The surface to be covered on the target, a nucleoside deaminase from Alcaligenaceae, consists of helices, neighbouring loops and a little strand. The binder is a 63-residue miniprotein.

Target sequence: MTADDRYIRAAIDLAYKNVDAGGRPFGSVVVRNGQIVSEAANESHLCGDPTAHAEFLAVKRAGIALGTRDLSDCVVYASGQPCPFCMATMSLYGIRKTFYGYTREEWRKVTVPLDYAPVDAQVLSPGDDAPLYAYWKQQQDAG

Starting binder: HLSPDERMMQFQPRELRRALENGTDEFDPADFEPFNPGDFGGQMDSYEDMAAFMRELLKIARQ

Here is the predicted structure of the unmutated complex.
């Protein structure tokens, strides 16, 4: 098991612990010079903060722990594929490398029960100018 | 080494780059409607969450 494999495992273990605590299955660690300098899991369930992603928290905590906004010698390990906003966070802190354990597609398979069997869809126009939409618009303006 | 603004110009989605170029930190959640929140992974729930995150990123970029 490589050092990178151990750090991905650490991020995944944080995700499991977070599920046990009632949170989402997302964890992250930040590593500098072979040492974990910060850890986080998703905390959206704790404070109603929609930005409380595991990666975002871990990176901010690393900056605080190291006393710098320059994390260019750090690597982020995330249990799940980082979103574009977390990728932007890493970029703003100068982080140049991240690893993740599970893809967004793997997440999507367990959280969206999509059956892609084809459905034949055909229009059956009522033959009018959609007065329903005018009716709805009138309700919006009357409110 | 890149300035905060230069680092953000590498970021997509395009809305963040436009905000930095225009010097605004006001975001309408509807500006993200071309993106499905679920495509951003399991930590993004809504367009309003995207806008909140964008505001946090702009705060970081401007420090």
């Amino acid at each position: 098991m490589t050092a990178d494999d151990r750090y991905i495992r650490a991020a995944i273990d944080l995700a499991y612990k977070n599920v046990d605590a009632g949170g989402r299955p997302f964890g992250s660690v930040v590593v500098r010079n072979g040492q974990i300098v910060s850890e986080a899991a998703n905390e959206s369930h704790l404070c109603g903060d929609p930005t409380a992603h595991a990666e975002f928290l871990a990176v901010k905590r690393a900056g605080i722990a190291l006393g710098t906004r320059d994390l260019s010698d750090c690597v982020v390990y995330a249990s799940g594929q980082p979103c574009p906003f977390c990728m932007a966070t890493m970029s703003l802190y100068g982080i140049r490398k991240t690893f993740y354990g599970y893809t967004r597609e793997e997440w999507r398979k367990v959280t969206v029960p999509l059956d892609y069997a084809p459905v034949d869809a055909q229009v059956l126009s009522p033959g009018d100018d959609a007065p329903l939409y005018a009716y709805w618009k009138q309700q919006q303006d009357a409110g | 080494h890149l300035s905060p603004d230069e680092r953000m110009m590498q970021f997509q989605p395009r809305e963040l780059r436009r905000a930095l170029e225009n010097g605004t930190d006001e975001f309408d959640p509807a500006d993200f409607e071309p993106f499905n929140p679920g495509d951003f992974g399991g930590q993004m729930d809504s367009y309003e969450d995207m806008a909140a995150f964008m505001r946090e990123l702009l705060k970081i970029a401007r420090q």

Every structure and effect on binding here is a computed estimate, presumably reasonable but never measured. Mutations are always in the binder, and each variant is built on and compared with the best design so far, called the template. The first template is the starting binder, which cannot be placed on the target with confidence.

## Variant 1

F40->I + D49->L swaps a loop aromatic for a branched side chain and removes a charge from helix 3. Neither original residue has known contacts. How does the variant's predicted affinity compare with the template's?

Prediction: It falls short of the template. Its position on the target is just as uncertain, so contacts offer no explanation, and neither mutation can be singled out.

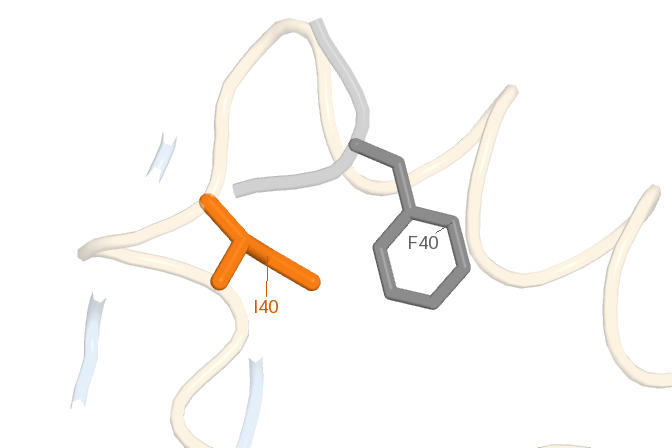
Close-up of F40->I, with the old side chain gray and the new one orange; target residues, blue elsewhere, are too distant to be drawn. Only one of the repeated predictions is pictured each time, with dashes for its possible hydrogen bonds; the text goes by what most predictions agree on, which may be fewer bonds.

## Variant 2

L57->F puts an aromatic ring in helix 3, replacing a leucine with no established partners. True or false: the variant is expected to outperform the template in binding.

Prediction: False, it should underperform. The binder still has no dependable placement. The ring may be too bulky here, but that is only a guess.

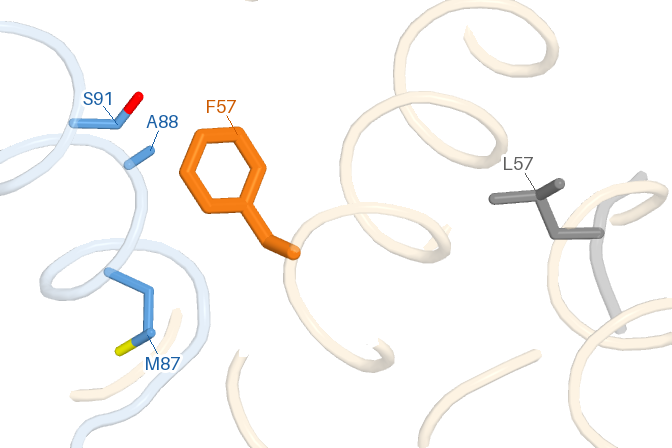
L57->F beside the target's M87, A88 and S91.

## Variant 3

D39->A trims a loop aspartate, whose contacts are unknown, to a methyl group. Assess whether this damages modelled binding.

Prediction: It does; modelled binding suffers. Aspartate can steady a loop through hydrogen bonds that alanine's side chain cannot make, but no trustworthy complex emerges to support that explanation.

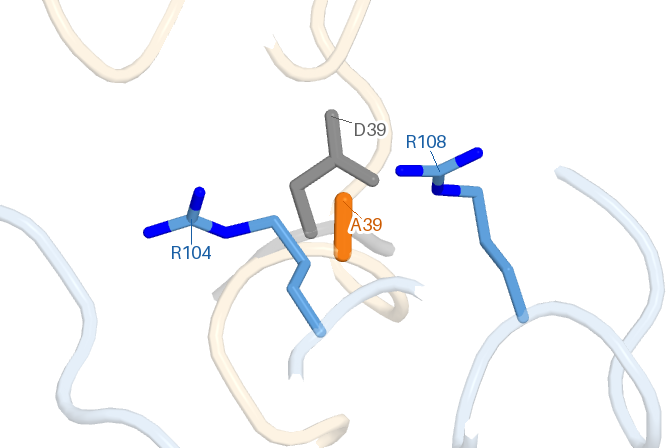
D39->A with the target's R104 and R108.

## Variant 4

R7->Q + Q63->I removes a positive charge from helix 1 and makes the binder's last residue hydrophobic. Neither site has identifiable partners. What is the computed verdict?

Prediction: Unfavourable, with weaker binding expected. The binding arrangement stays unresolved, and either mutation could be responsible.

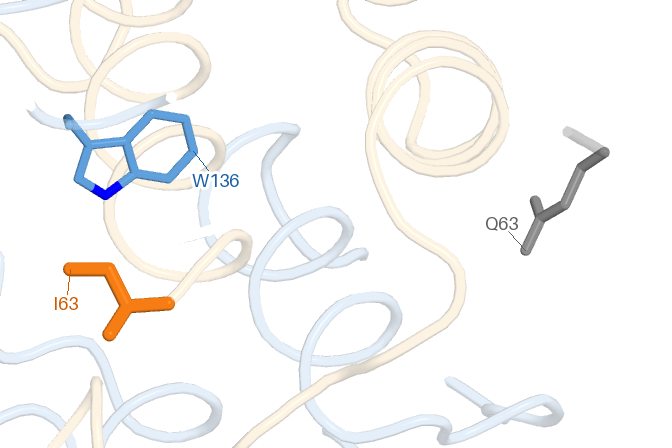
Q63->I near the target's W136.

## Variant 5

F53->V shrinks a helix 3 aromatic whose contacts are undetermined. Is the variant predicted to bind more tightly or more loosely than the template?

Prediction: More loosely. Valine offers less hydrophobic surface and is less at home in a helix. Either might matter, though the complex is too uncertain to tell.

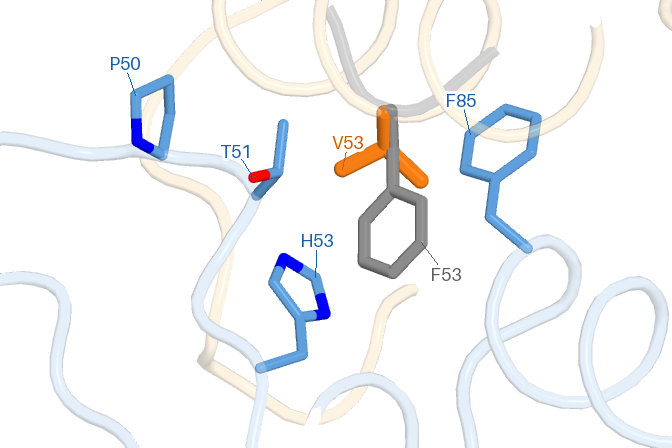
F53->V with the target's P50, T51, H53 and F85.

## Variant 6

D45->W replaces a small acidic loop residue, with no assignable contacts, by the largest aromatic. How does the expected affinity compare with the template's?

Prediction: It is lower. The added hydrophobic surface does not settle the binder onto the target, and the cause of the decline is unclear.

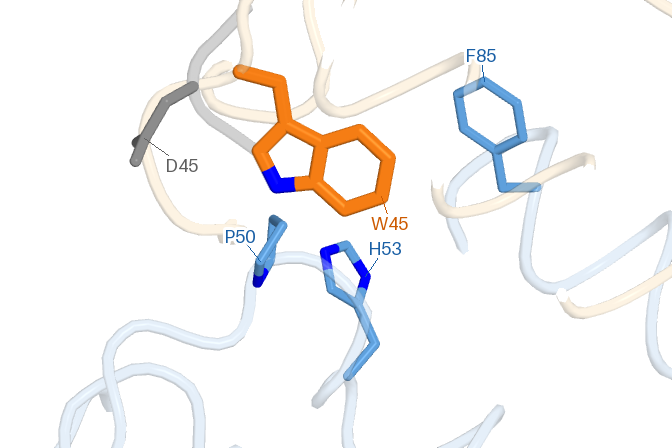
D45->W with the target's P50, H53 and F85.

## Variant 7

H1->Q exchanges one polar residue for another at the binder's N-terminus, where no contacts are established. True or false: the variant should outperform the template in modelled binding.

Prediction: False, it is expected to do worse. Neither design is reliably placed, so this result teaches little about the interface.

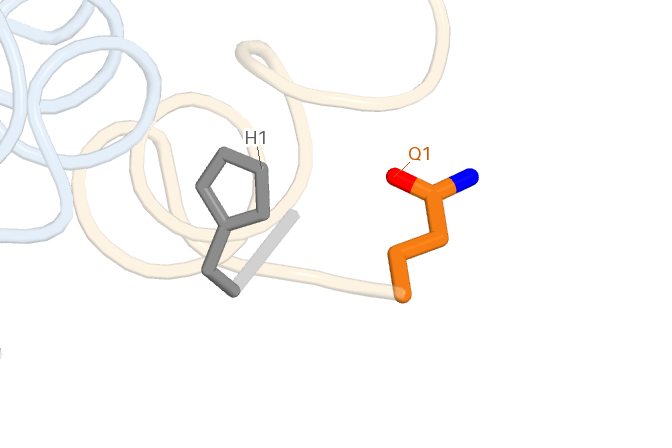
H1->Q, with no target residue close enough to be drawn.

## Variant 8

Q12->M replaces a polar side chain in helix 1 with a hydrophobic one of similar length. The glutamine has no known partners. Assess whether this damages predicted binding.

Prediction: It doesn't; predicted binding improves, and this variant becomes the template. The binder now takes a definite position, with its M12 against the target's P84, F85 and A88. These nonpolar residues at the start of a helix probably suit a flexible methionine better than an amide, which is costly to bury without hydrogen bonds.

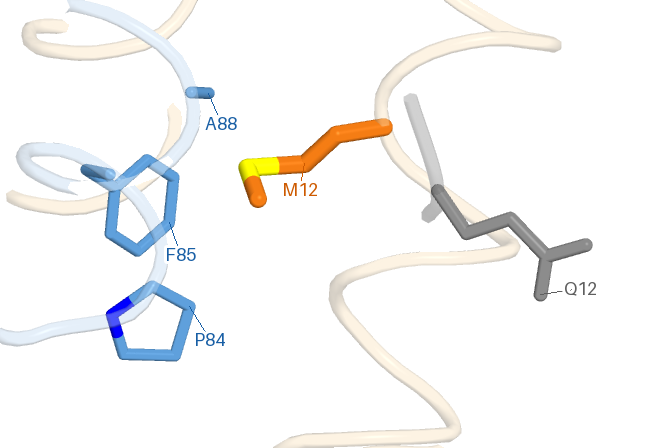
Q12->M with the target's P84, F85 and A88.

## Variant 9

I60->T puts a smaller, more polar residue near the end of helix 3. The isoleucine rests against the target's L92 and Y93, and its backbone hydrogen-bonds to the target's R69. What is the computed verdict?

Prediction: Favourable: modelled binding improves, and T60 is carried forward. Threonine keeps those contacts and also lies against R69. Elsewhere, the binder's Q43 gains contact and a hydrogen bond with the target's N42, and the backbone of the binder's D39 switches its hydrogen bond from the target's R108 to R104. Threonine may suit this partly polar edge, but the gain could equally come from those distant adjustments.

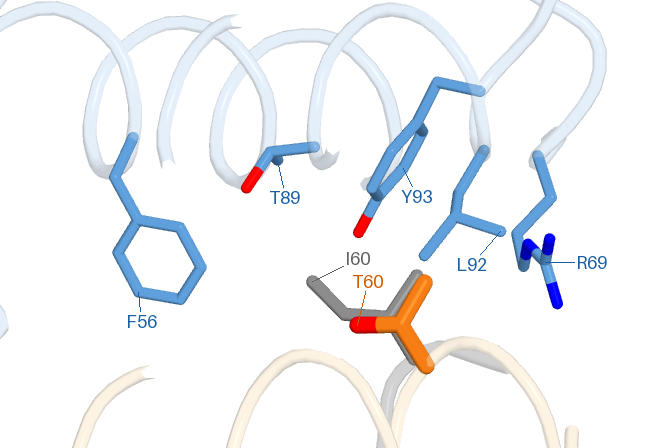
I60->T among the target's F56, R69, T89, L92 and Y93.

## Variant 10

Q43->E + Q63->T alters two loop glutamines. The binder's Q43 nestles against the target's F26, N42 and H53. It hydrogen-bonds to N42, E55 and the backbone of A54, and its own backbone bonds to H53. The binder's Q63 touches the target's R69. Is predicted binding tighter or looser than the template's?

Prediction: Far looser, and the binder loses its definite position. Glutamate cannot donate hydrogen bonds as the amide does, and it would bring a negative charge close to the target's E55. That makes Q43->E the likelier cause, although the pair is not separated.

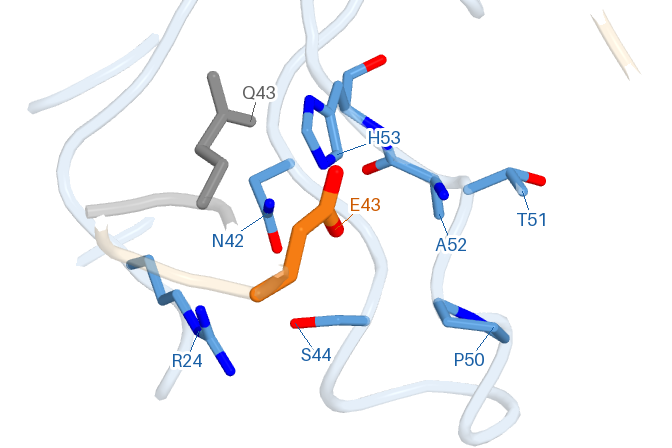
Q43->E with target residues including R24, N42 and H53.

## Variant 11

L57->S puts a small hydroxyl side chain in helix 3, where the template's leucine sits against the target's A88, T89 and L92. How does the modelled affinity compare with the template's?

Prediction: It falls far short, and no reliable complex forms. Serine probably leaves this largely nonpolar patch uncovered. Phenylalanine also fared worse here, albeit in a binder without a settled position, suggesting a need for leucine's size and shape as well as its hydrophobicity.

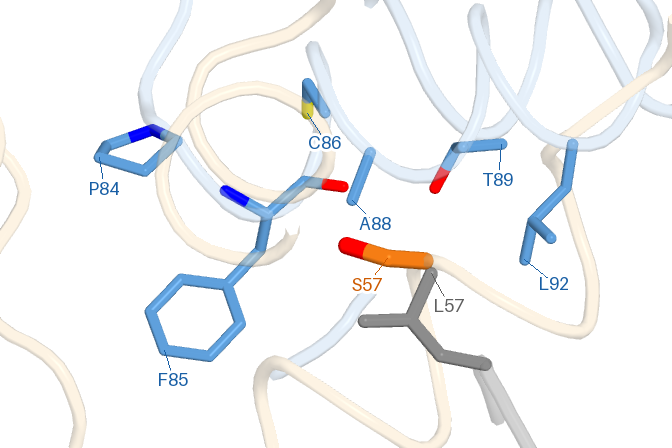
L57->S with target residues including A88, T89 and L92.

## Variant 12

P13->E + G38->A replaces a helix 1 proline that has no consistent target contact and a loop glycine that only grazes the target's R108. True or false: the variant is expected to outperform the template in binding.

Prediction: True, it should bind better, and both mutations join the template. Neither new residue holds a lasting contact, but the binder's M9 now reaches the target's A88, and the binder's A61 reaches the target's L92. The benefit may be indirect: removing proline could regularise the helix, and replacing glycine could stiffen the loop. Their separate contributions are unknown.

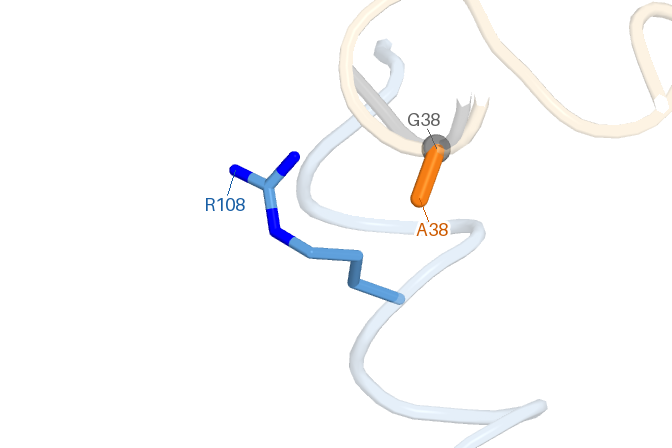
G38->A near the target's R108.

## Variant 13

T60->W + Q63->D adds bulk and a negative charge at the binder's C-terminal end. Its T60 contacts the target's L92 and Y93 and makes a backbone hydrogen bond to R69, which the binder's Q63 only brushes. Assess whether the pair damages computed binding.

Prediction: It does; computed binding suffers badly, and the placement becomes uncertain. A site that accepts isoleucine and threonine may lack room for tryptophan. The aspartate could also be at fault, despite its potential attraction to arginine.

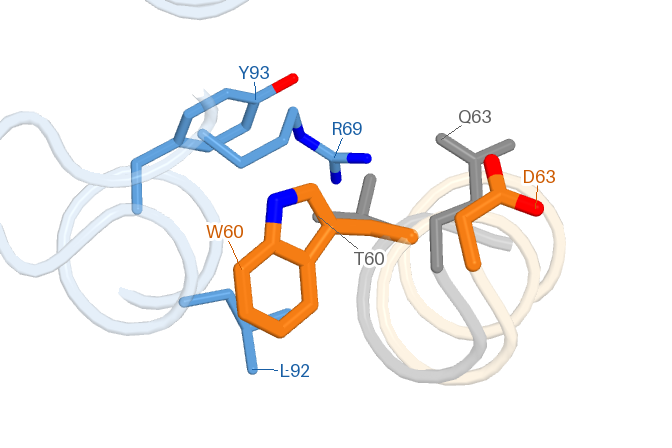
T60->W + Q63->D with the target's R69, L92 and Y93.

## Variant 14

M8->Y + M12->L replaces two helix 1 methionines, both lying against the target's P84 and F85. What is the predicted verdict?

Prediction: Strongly unfavourable, with much weaker binding expected. The binder's L12 keeps both partners, but its Y8 touches only P84. The binder's D5 loses contact with P84, and its D39 loses the backbone hydrogen bond to the target's R104.

New contacts from the binder's F40, F53 and L57, to the target's C83, C86 and F85 respectively, do not compensate. Flexible methionines may mould to this patch better than a ring and a branched chain, though neither mutation is tested alone.

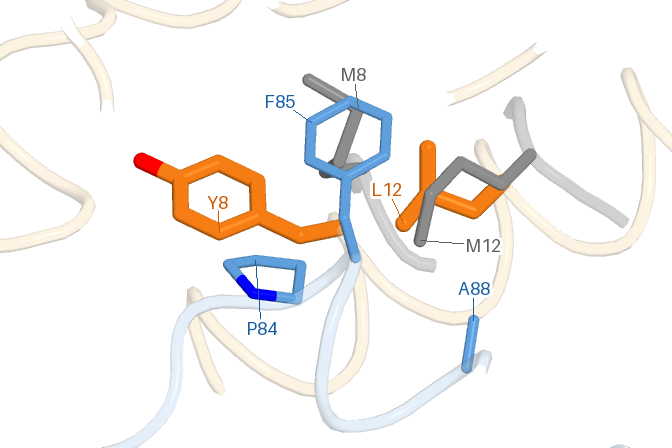
M8->Y + M12->L with the target's P84, F85 and A88.

## Variant 15

D5->P + Q63->R changes both ends of the binder. In helix 1, D5 touches the target's P84 and forms a salt bridge with R104, while the terminal Q63 skims the target's R69. Is the variant expected to bind more tightly or more loosely than the template?

Prediction: Much more loosely, with no convincing placement. Proline cannot make the salt bridge and may disturb the helix, while the new arginine may repel the target's R69. Either or both could explain the drop.

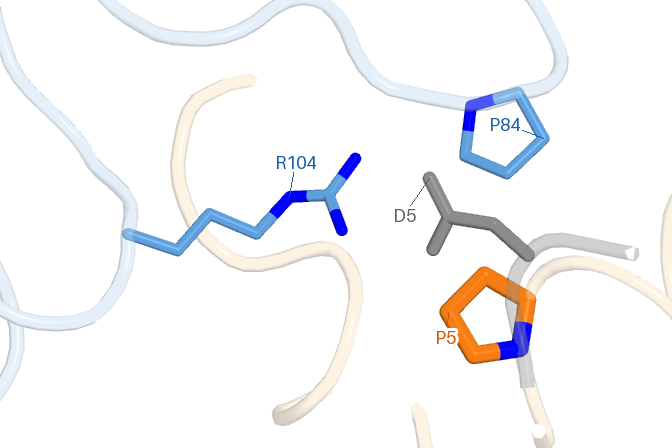
D5->P with the target's P84 and R104.

## Variant 16

T60->I + A61->V restores isoleucine and enlarges its neighbour in helix 3. The binder's T60 contacts the target's L92 and Y93, with a backbone hydrogen bond to R69, and the binder's A61 touches L92. How does the predicted affinity compare with the template's?

Prediction: It exceeds the template's, and both mutations are kept. The new residues retain the same partners, and the binder's F53 gains contact with the target's C86. More hydrophobic surface around L92 plausibly helps. Since threonine beat isoleucine earlier, either valine supplies the gain or the preference at position 60 depends on its surroundings.

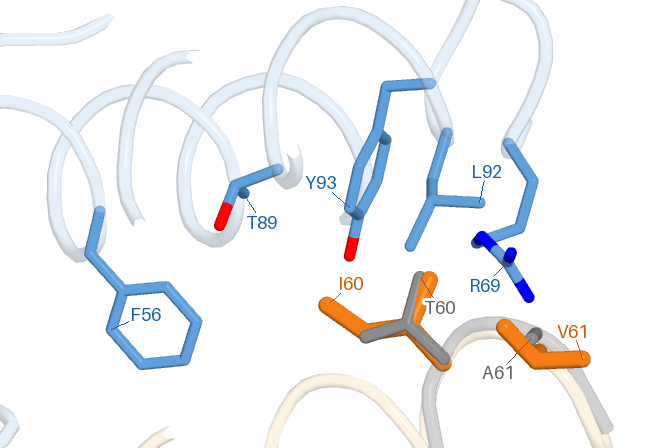
T60->I + A61->V among the target's F56, R69, T89, L92 and Y93.

## What the target wants

Variant 16 is the best design overall, with a confidently modelled interface and far better predicted binding than the start. Its net mutations are Q12->M + P13->E + G38->A + A61->V.

Final binder: HLSPDERMMQFMERELRRALENGTDEFDPADFEPFNPADFGGQMDSYEDMAAFMRELLKIVRQ

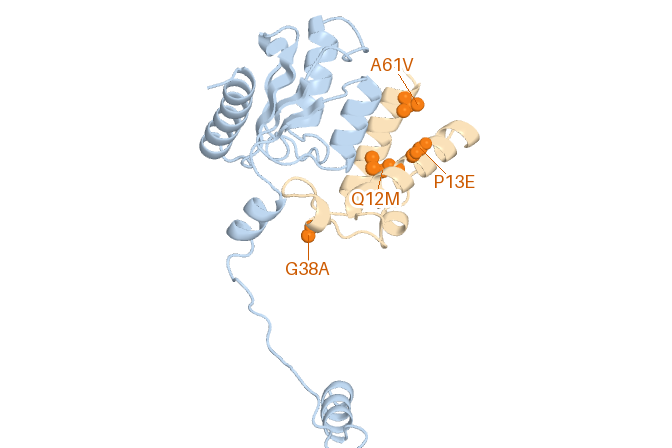
The whole final complex, with the target pale blue, the binder pale orange and side chains that differ from the start as orange spheres.

The predictions favor hydrophobic cover over the target's P84 and F85, supplied by the binder's M8, M9, M12, F32, F40, M44, M50, F53 and M54. Among these, methionine at 12 has the most direct support. Further along that target helix, they favor leucine at binder position 57 against A88, T89 and L92, followed by compact branched residues: isoleucine or threonine at 60 and possibly valine at 61.

Around this patch, the modelled interface uses specific polar partners. The binder's Q43 offers a neutral amide to the target's N42, A54 and E55, and the binder's D5 and D45 form salt bridges with the target's R104 and R24 respectively. Backbone groups at binder positions 39, 42 and 60 hydrogen-bond to the target's R104, R24 and R69 respectively, and the binder's Q63 also bonds to R69.

The predictions argue most clearly against serine at binder position 57. Glutamate at 43, tryptophan at 60, proline at 5 and replacement of the methionines at 8 and 12 also look risky, although each is seen only in a paired mutation.